# Side-chain replacements in a minibinder for a STAS/SEC14 protein

The starting design was a helical minibinder of 66 residues, set against a STAS/SEC14 domain-containing protein from Cytophagales. All structures were modelled, and every effect on binding was judged by a computed interface score rather than by experiment.

Target sequence: MKSSENLFFENKNYHLYHLSDLNILVIEAKGLIQLEPAKEAWLKALDKAVEFNITKWIVDGTSIEIINPKANEWIVNEFFPLTVQKMTMKEKRLTANILPPRFYAEMNAKEVINKKLEHDASANKNEIQRDIRYFQNFDEAYDWIANYPDTDDQ

Starting design: SKEEEVQDLLDTIAWNHHLEFKRATFEIAYKFAYRILKTFRKDYDLDEDEIEKYAKMNANKIIKEQ

Folding the sequences together gives this model.
Amino acid sequence: MKSSENLFFENKNYHLYHLSDLNILVIEAKGLIQLEPAKEAWLKALDKAVEFNITKWIVDGTSIEIINPKANEWIVNEFFPLTVQKMTMKEKRLTANILPPRFYAEMNAKEVINKKLEHDASANKNEIQRDIRYFQNFDEAYDWIANYPDTDDQ
Amino acid sequence: SKEEEVQDLLDTIAWNHHLEFKRATFEIAYKFAYRILKTFRKDYDLDEDEIEKYAKMNANKIIKEQ
Repeated sequence: MKSSENLFFENKNYHLYHLSDLNILVIEAKGLIQLEPAKEAWLKALDKAVEFNITKWIVDGTSIEIINPKANEWIVNEFFPLTVQKMTMKEKRLTANILPPRFYAEMNAKEVINKKLEHDASANKNEIQRDIRYFQNFDEAYDWIANYPDTDDQ
Repeated sequence: SKEEEVQDLLDTIAWNHHLEFKRATFEIAYKFAYRILKTFRKDYDLDEDEIEKYAKMNANKIIKEQ
């Protein structure tokens, strides 16, 4: 699935893959997420999504250690609105998020997921059709997004 | 500077702690900060004494702000 042949961008914090068979974008993040590597990677991901009309995104955070709040702020306040402006496709946008394993092993996993869902809902002010879900691993995220009912005949 | 970069890391640790935990004991906050500081020690040129000092400082700050 993820392979060197599908990799189209990498830097200190990110590997980006385009799984062309099902037109899925995979954003794999690792380590201490910093602002400038995040800007670089997320903008490259958006460029690819616009070029290939990619509405199925997997954000694999399995290897994230911590996130600089400046990077998080930029993603929420600048990047997300930019995706609304640049992606004009009518198809429902699907996002499968994978959190680091420690979130699921600790008592707070449900609360962290709820905070992220509330944040995502407030950011979706333009009522774009979206389905955003959280998974424990890549296989579960892939199974959901690959077999999504509105796209299973394609 | 090293001092400014370390302070940014400590602020980042505190912010991520709030994201991952609803409430913390000193032990949980210390272990979290220690793990991150140790993981990135080479990037910030930290020795073990600095890691322990900063982990204690950060955990105390997290508990006080809670």

The binder's first helix lay along the target's Ile66 to Asn72 stretch and reached target Arg102, Phe103 and Asn108. Its second helix rested against target Gly31, Leu32, Glu65 and Ile66. Each new design was compared with the baseline, the best design up to that point. Residues below belong to the binder unless assigned to the target.

## 1. Glu20 and Lys22

The first design carried leucine in place of Glu20 and proline in place of Lys22. Glu20, ending helix 1, had touched target Phe103, salt-bridged target Arg102 and made a backbone hydrogen bond to target Asn108. Lys22, in the following loop, had grazed target Glu111.

The modelled interface improved, and both replacements were kept. Leu20 gave up the salt bridge and packed against target Phe103 and Met107, while Pro22 made no consistent contact in this model. Nonpolar packing or a stiffer loop may have helped.

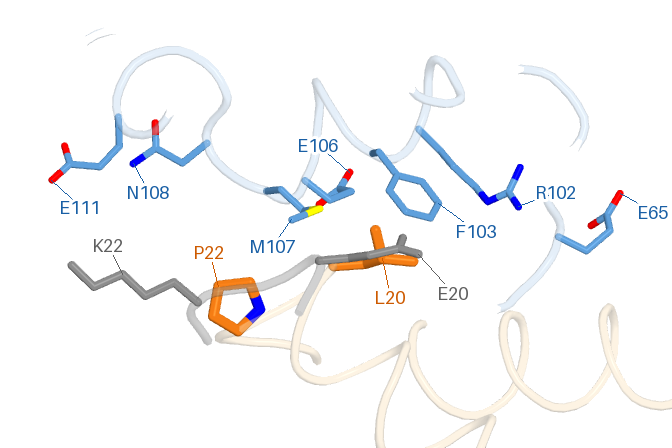
Leu20 and Pro22 near target Arg102, Phe103, Met107 and Glu111, with old side chains gray, new ones orange and target residues blue. The close-ups each come from a single predicted structure, whose polar contacts are dashed; the description keeps to bonds found in a majority of the models.

## 2. Thr39

Lysine was tried in place of Thr39, a helix 2 residue with no lasting target contact.

This design ranked better and became the baseline. Lys39 lay against target Glu65 and formed a salt bridge with it. The longer, positive side chain probably helped by reaching a carboxylate that threonine could not.

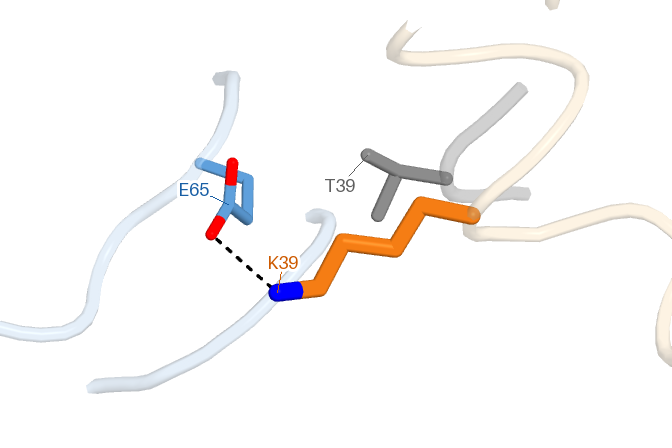
Lysine in place of Thr39, with target Glu65.

## 3. Asp11, His17, Tyr44 and Asn58

This design had glutamate in place of Asp11, phenylalanine in place of both His17 and Tyr44, and threonine in place of Asn58. Only Tyr44, on helix 2, had engaged the target, touching its Leu32 and hydrogen-bonding to its Gln34.

The combination came out ahead in the prediction, and all four were carried forward. Phe44 retained the packing without the hydrogen bond, and the others stayed off the interface. The contacts did not explain the gain.

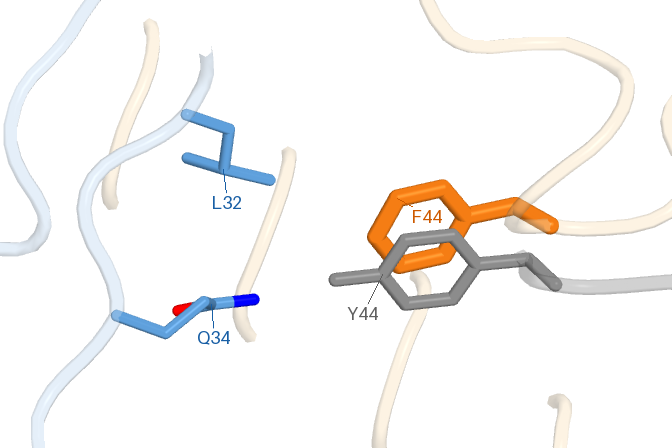
Phenylalanine in place of Tyr44, with target Leu32 and Gln34.

## 4. Leu9 and Phe40

Valine went in place of both Leu9 and Phe40. Leu9, on helix 1, had brushed target Leu32 and Ile66, while Phe40, on helix 2, had covered target Gly31, Leu32 and Glu65.

The modelled interface deteriorated sharply, leaving no reliable pose, and the baseline stood. Valine may have been too small to cover the surface beneath the ring.

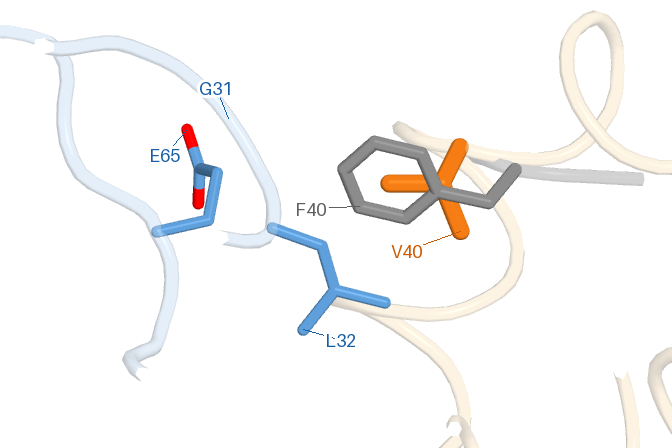
Valine in place of Phe40, with target Gly31, Leu32 and Glu65.

## 5. Asp8, Asn16, Leu19 and Thr58

The replacements were glutamate in place of Asp8, methionine in place of Asn16, proline in place of Leu19 and leucine in place of the noncontacting Thr58. Along helix 1, Asp8 had bonded to target Asn68 and Lys70. Asn16 had packed against target Ile66 and Ile67, hydrogen-bonding to the latter's backbone. Leu19 had met target Phe103 and Val112, with a backbone hydrogen bond to target Asn108.

The design ranked far worse and could not be placed with confidence. Methionine lacks asparagine's amide and proline disrupts helices, so either could have contributed.

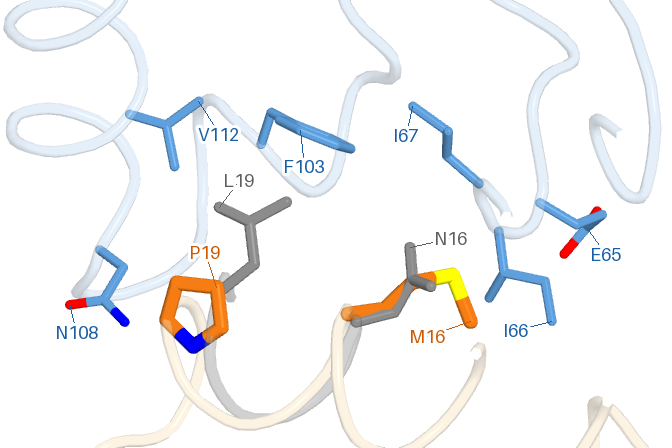
Met16 and Pro19 overlaid on the baseline pose, near target Ile66, Ile67, Phe103 and Val112.

## 6. Asn16, Phe32, Phe40 and Asp43

Leucine in place of Asn16 accompanied glutamine in place of both Phe32 and Asp43, and arginine in place of Phe40. Asn16 and Phe40 had held the contacts already described. On helix 2, Phe32 had skimmed target Ile66, and Asp43 target Lys12.

By the score this was far inferior, and its pose was uncertain. Losing a backbone-binding amide and an aromatic ring together may have loosened both helices from the target.

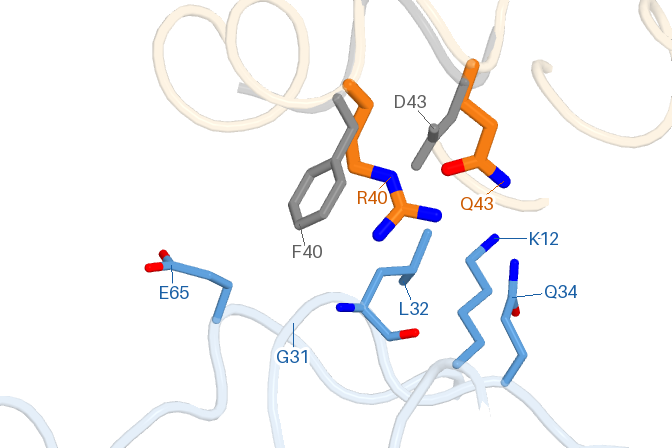
Arg40 and Gln43 overlaid on the baseline pose, near target Lys12, Gly31, Leu32 and Glu65.

## 7. Phe44

Tyrosine returned in place of Phe44, which had rested on target Leu32.

The ranking was essentially unchanged, so phenylalanine stayed. Tyr44 kept the packing and regained the hydrogen bond to target Gln34, while Asp8 lost its salt bridge to target Lys70. The hydroxyl apparently offered no net benefit, suggesting that design 3 owed its gain to the other replacements.

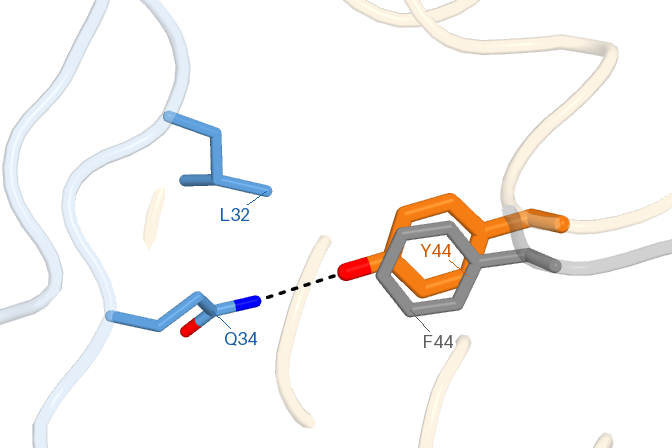
Tyrosine in place of Phe44, with target Leu32 and Gln34.

## 8. Asn16, Phe21, Arg23 and Arg35

This design combined tyrosine in place of Asn16, lysine in place of Phe21, isoleucine in place of Arg23 and serine in place of Arg35. Asn16 had bound the target's Ile67 backbone. In the loop, Phe21 had leaned on target Glu106 and Arg23 had grazed target Met107. Arg35, on helix 2, had salt-bridged target Glu65, close to the like-charged target Arg102.

It came out far behind in the prediction, without a dependable pose. Crowding by tyrosine, the altered loop and the missing positive charge at 35 were all possible causes.

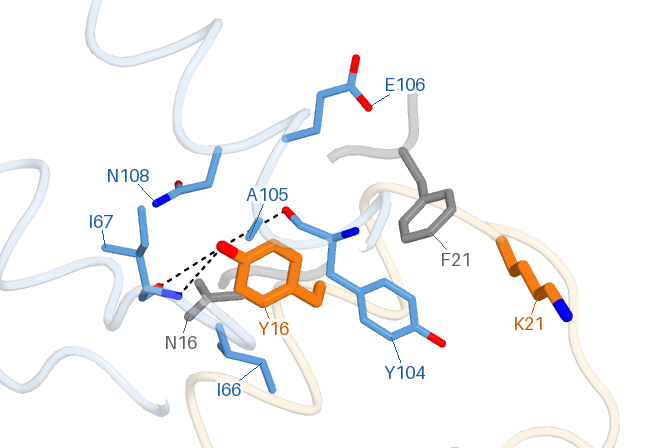
Tyr16 and Lys21, with target Ile66, Ile67 and Glu106.

## 9. Ile36 and Met57

Glutamine was put in place of Ile36, and glutamate in place of Met57. Ile36, on helix 2, had touched target Ile66, whereas Met57, on helix 3, had no steady partner on the target.

The design ranked worse and was set aside. Gln36 still met target Ile66, as did Phe40 now. A polar amide may have suited that nonpolar neighbour less well, although Glu57 could also have mattered.

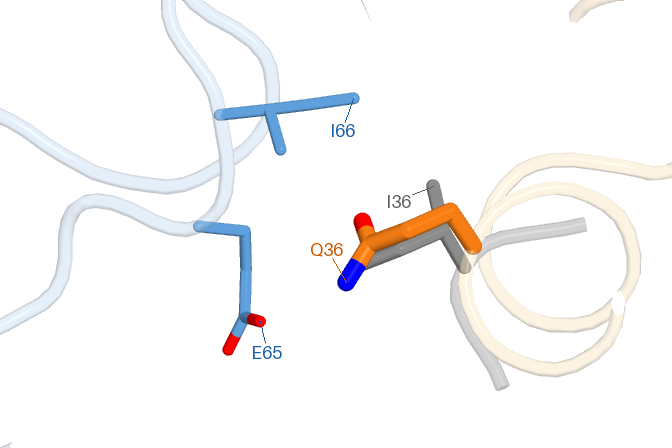
Glutamine in place of Ile36, with target Glu65 and Ile66.

## 10. Thr12, Ile36, Phe40 and Phe44

The replacements were glutamate in place of Thr12, methionine in place of Ile36, asparagine in place of Phe40 and glutamine in place of Phe44. Thr12, on helix 1, had nestled against target Ile66, Asn68 and Pro69. The others had spanned target Gly31, Leu32, Glu65 and Ile66.

The modelled interface deteriorated greatly, and no trustworthy arrangement emerged. Added charge and polarity probably matched this largely nonpolar patch poorly.

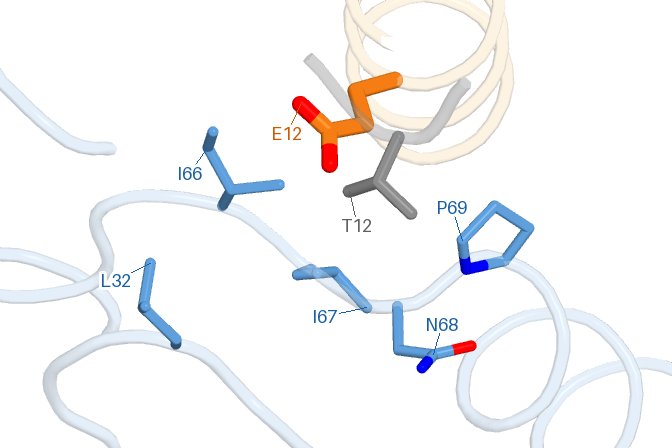
Glutamate in place of Thr12, with target Ile66, Asn68 and Pro69.

## 11. Asn16 and Asp43

Glutamine stood in place of Asn16, the partner of the target's Ile67 backbone, and tyrosine in place of Asp43, which had lightly touched target Lys12.

The pair ranked far worse, with the binder's position unresolved. Glutamine keeps the amide but adds a carbon, so exact reach may have mattered. Tyr43 could not be excluded as the cause.

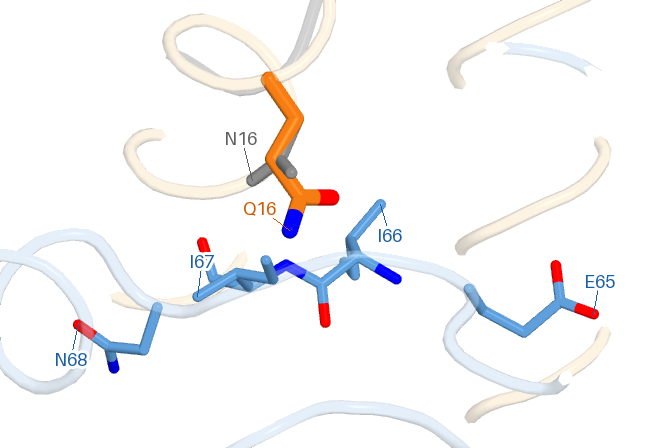
Gln16 overlaid on the baseline pose, near target Ile66 and Ile67.

## 12. Leu20 and Arg35

Aspartate in place of Leu20 was paired with proline in place of Arg35. Leu20 had packed against target Phe103 and shared a backbone hydrogen bond with target Asn108. Arg35 had paired with target Glu65.

The result was much inferior by the score. Asp20 salt-bridged target Arg102 but lost leucine's contacts, and Pro35 had no stable partner. The new ion pair apparently could not offset those losses, and proline may have distorted helix 2.

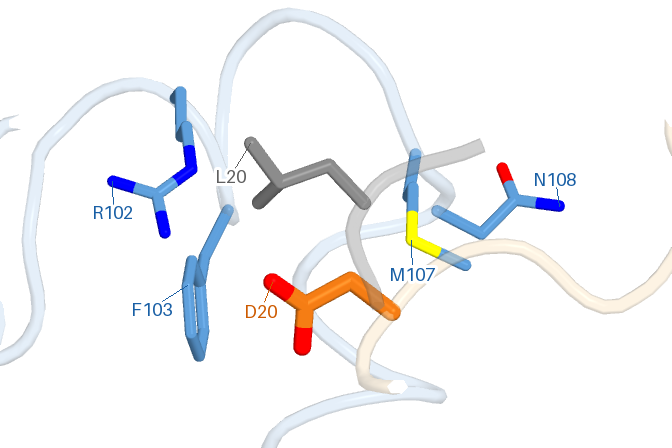
Aspartate in place of Leu20, with target Arg102, Phe103 and Asn108.

## 13. Asn16, Leu19, Phe21 and Phe32

This design had aspartate in place of Asn16, glutamine in place of Leu19, methionine in place of Phe21 and leucine in place of Phe32. The originals had touched, respectively, target Ile66 and Ile67, target Phe103 and Val112, target Glu106 and, marginally, target Ile66.

It fell far behind in the prediction, and its placement was unreliable. Aspartate matches asparagine's size but ordinarily cannot donate a side-chain hydrogen bond, one possible explanation alongside the added polarity at 19.

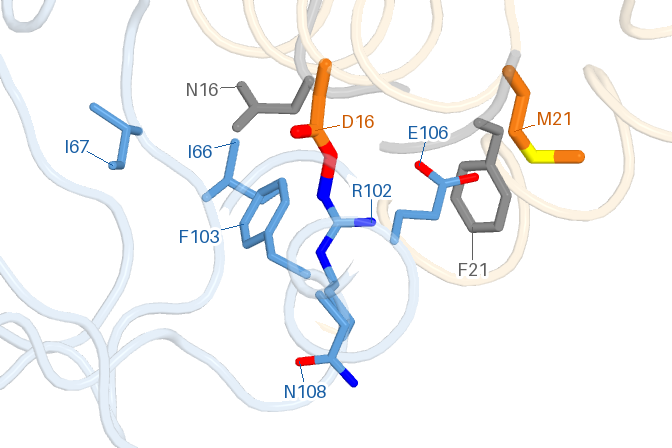
Asp16 and Met21, with target Ile66, Ile67 and Glu106.

## 14. Leu9 and Phe40

Tyrosine went in place of Leu9, at the fringe of target Leu32 and Ile66, and histidine in place of Phe40, over target Gly31, Leu32 and Glu65.

The design ranked much worse and yielded no convincing complex. Histidine's smaller, polar ring may have packed poorly, though here, as in design 4, Leu9 had also changed.

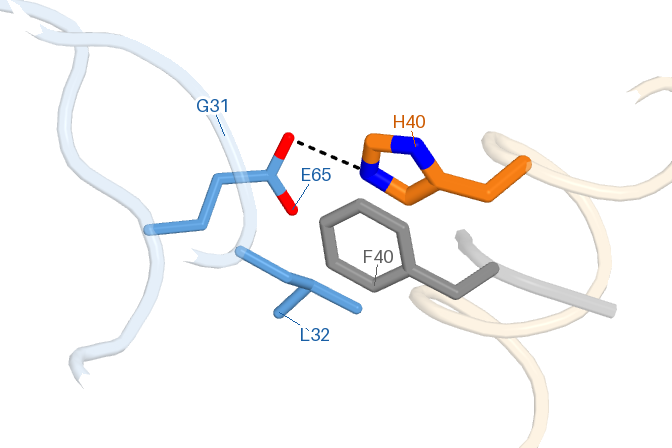
Histidine in place of Phe40, with target Gly31, Leu32 and Glu65.

## 15. Asp8, Ile13, Asn16 and Phe32

Glutamate was used in place of both Asp8 and Ile13, with glutamine in place of Asn16 and tyrosine in place of Phe32. Asp8 had bonded to target Asn68 and Lys70, and Asn16 to target Ile67. Ile13, on helix 1, and Phe32 had just reached target Ile66.

A large deterioration of the modelled interface followed, with the pose in doubt. Longer side chains may have misaligned the polar bonds, or Glu13 may have brought charge too near nonpolar surface.

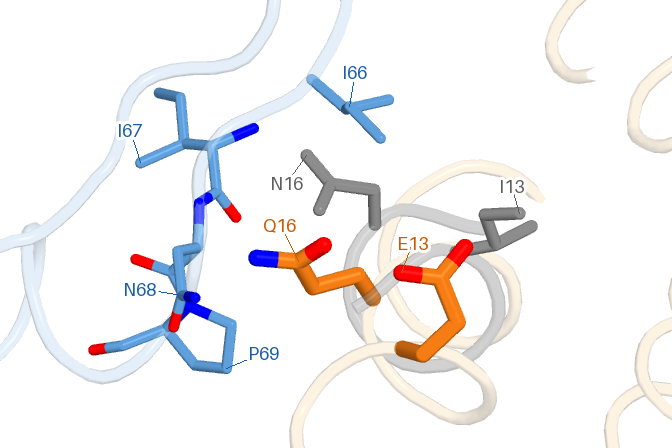
Gln16 and Glu13 overlaid on the baseline pose, near target Ile66, Ile67 and Asn68.

## 16. Arg23

The sole replacement was methionine in place of Arg23, the loop residue in faint contact with target Met107.

It ranked far worse, and the model found no secure pose. So slight a contact did not explain the loss. Arginine may have supported the loop's shape or the binder's charge balance, and its removal could also have harmed design 8.

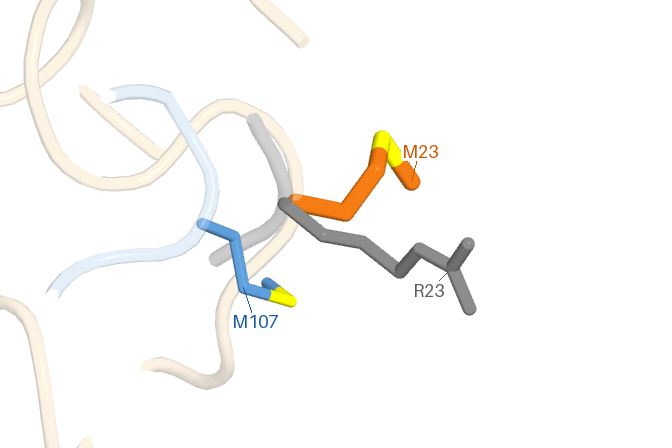
Met23 overlaid on the baseline pose, near target Met107.

## 17. Leu19, Leu20, Lys39 and Phe44

This design carried lysine in place of Leu19, methionine in place of both Leu20 and Phe44, and isoleucine in place of Lys39. Both leucines had met target Phe103 and Asn108, Lys39 had paired with target Glu65, and Phe44 had touched target Leu32.

By the score it was greatly inferior, with no well-defined pose. Isoleucine could not form a salt bridge, and lysine probably suited the nonpolar site at 19 poorly.

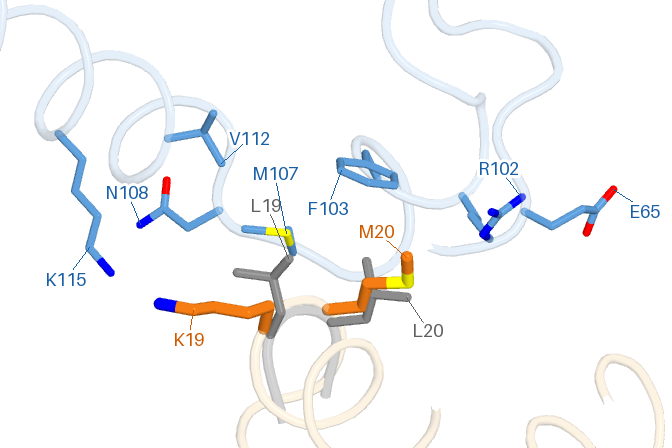
Met20 and Lys19, with target Phe103, Asn108 and Val112.

## 18. Leu20 and Phe40

Valine in place of Leu20 came with leucine in place of Phe40. Leu20 had engaged target Phe103 and Asn108, and Phe40 target Gly31, Leu32 and Glu65.

The prediction put this design far behind. Val20 kept only target Phe103, and Leu40 only target Leu32. Asp8 also lost its bonds to target Asn68 and Lys70, and Thr12 its contact with target Asn68. The smaller side chains may have let the binder shift, suggesting that shape mattered as well as hydrophobicity.

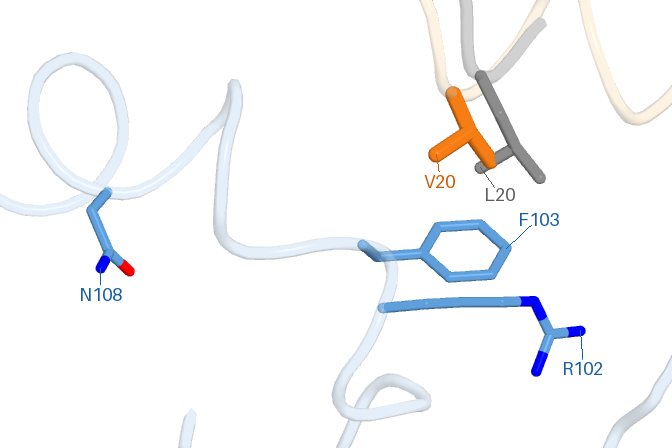
Valine in place of Leu20, with target Arg102, Phe103 and Asn108.

## 19. Leu9 and Leu19

Alanine was tried in place of Leu9, and phenylalanine in place of Leu19. Leu9 had skirted target Leu32 and Ile66, while Leu19 had packed against target Phe103 and Val112.

The design ranked far worse and could not be positioned reliably. The ring may have been too bulky, or alanine may have removed packing that supported the binder's fold.

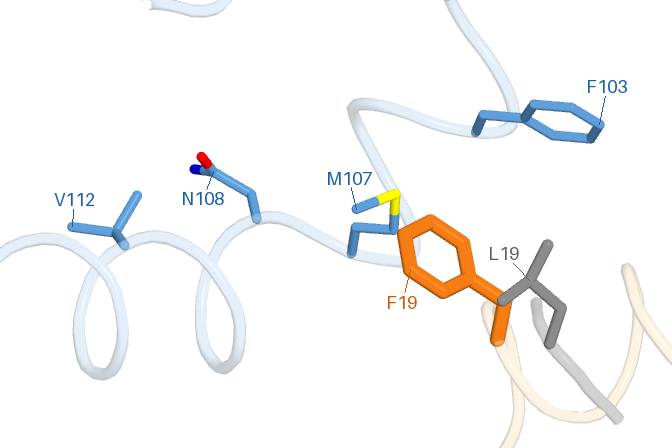
Phenylalanine in place of Leu19, with target Phe103, Asn108 and Val112.

## The final design

Design 3 remained the best, carrying Glu11, Phe17, Leu20, Pro22, Lys39, Phe44 and Thr58. It ranked far better than the start, with a confidently predicted interface. In its final model, Pro22 touched target Met107 and Asn108.

Final sequence: SKEEEVQDLLETIAWNFHLLFPRATFEIAYKFAYRILKKFRKDFDLDEDEIEKYAKMTANKIIKEQ

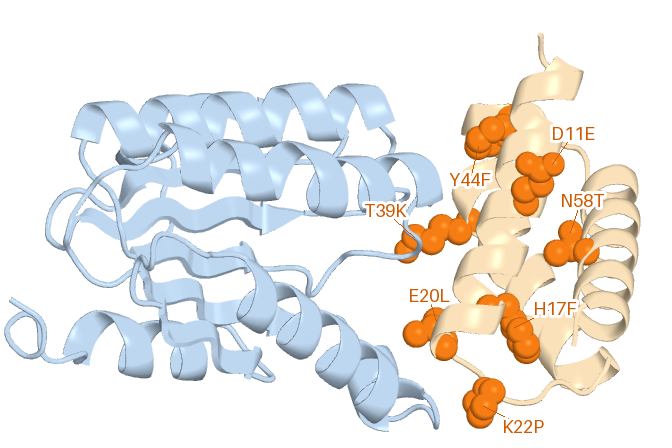
The final complex, with the target pale blue, the binder pale orange and side chains differing from the start as orange spheres.

## What the target wants from a binder

Along helix 1, the predictions favored short polar side chains: Asp8 at target Asn68 and Lys70, Thr12 beside target Ile66, and Asn16 at the target's Ile67 backbone. Trp15 covered target Pro69 and Asn72 but was never varied. At the helix's end, they favored leucines at 19 and 20 against target Phe103, with backbone bonds to target Asn108, followed by Phe21, Pro22 and Arg23.

On helix 2, they favored positive residues at 35 and 39 facing target Glu65, isoleucine at 36 against target Ile66, and phenylalanine at 40 over target Gly31 and Leu32. Either phenylalanine or tyrosine served at 44.

The predictions argued against proline within the contacting helices, added polarity at the nonpolar contacts, and replacement of Leu9, Asn16, Leu19 or Phe40. Those changes always came with others, so their individual costs remained uncertain. Arg23 was the one isolated warning, showing that a residue with almost no target contact could still matter greatly to predicted binding.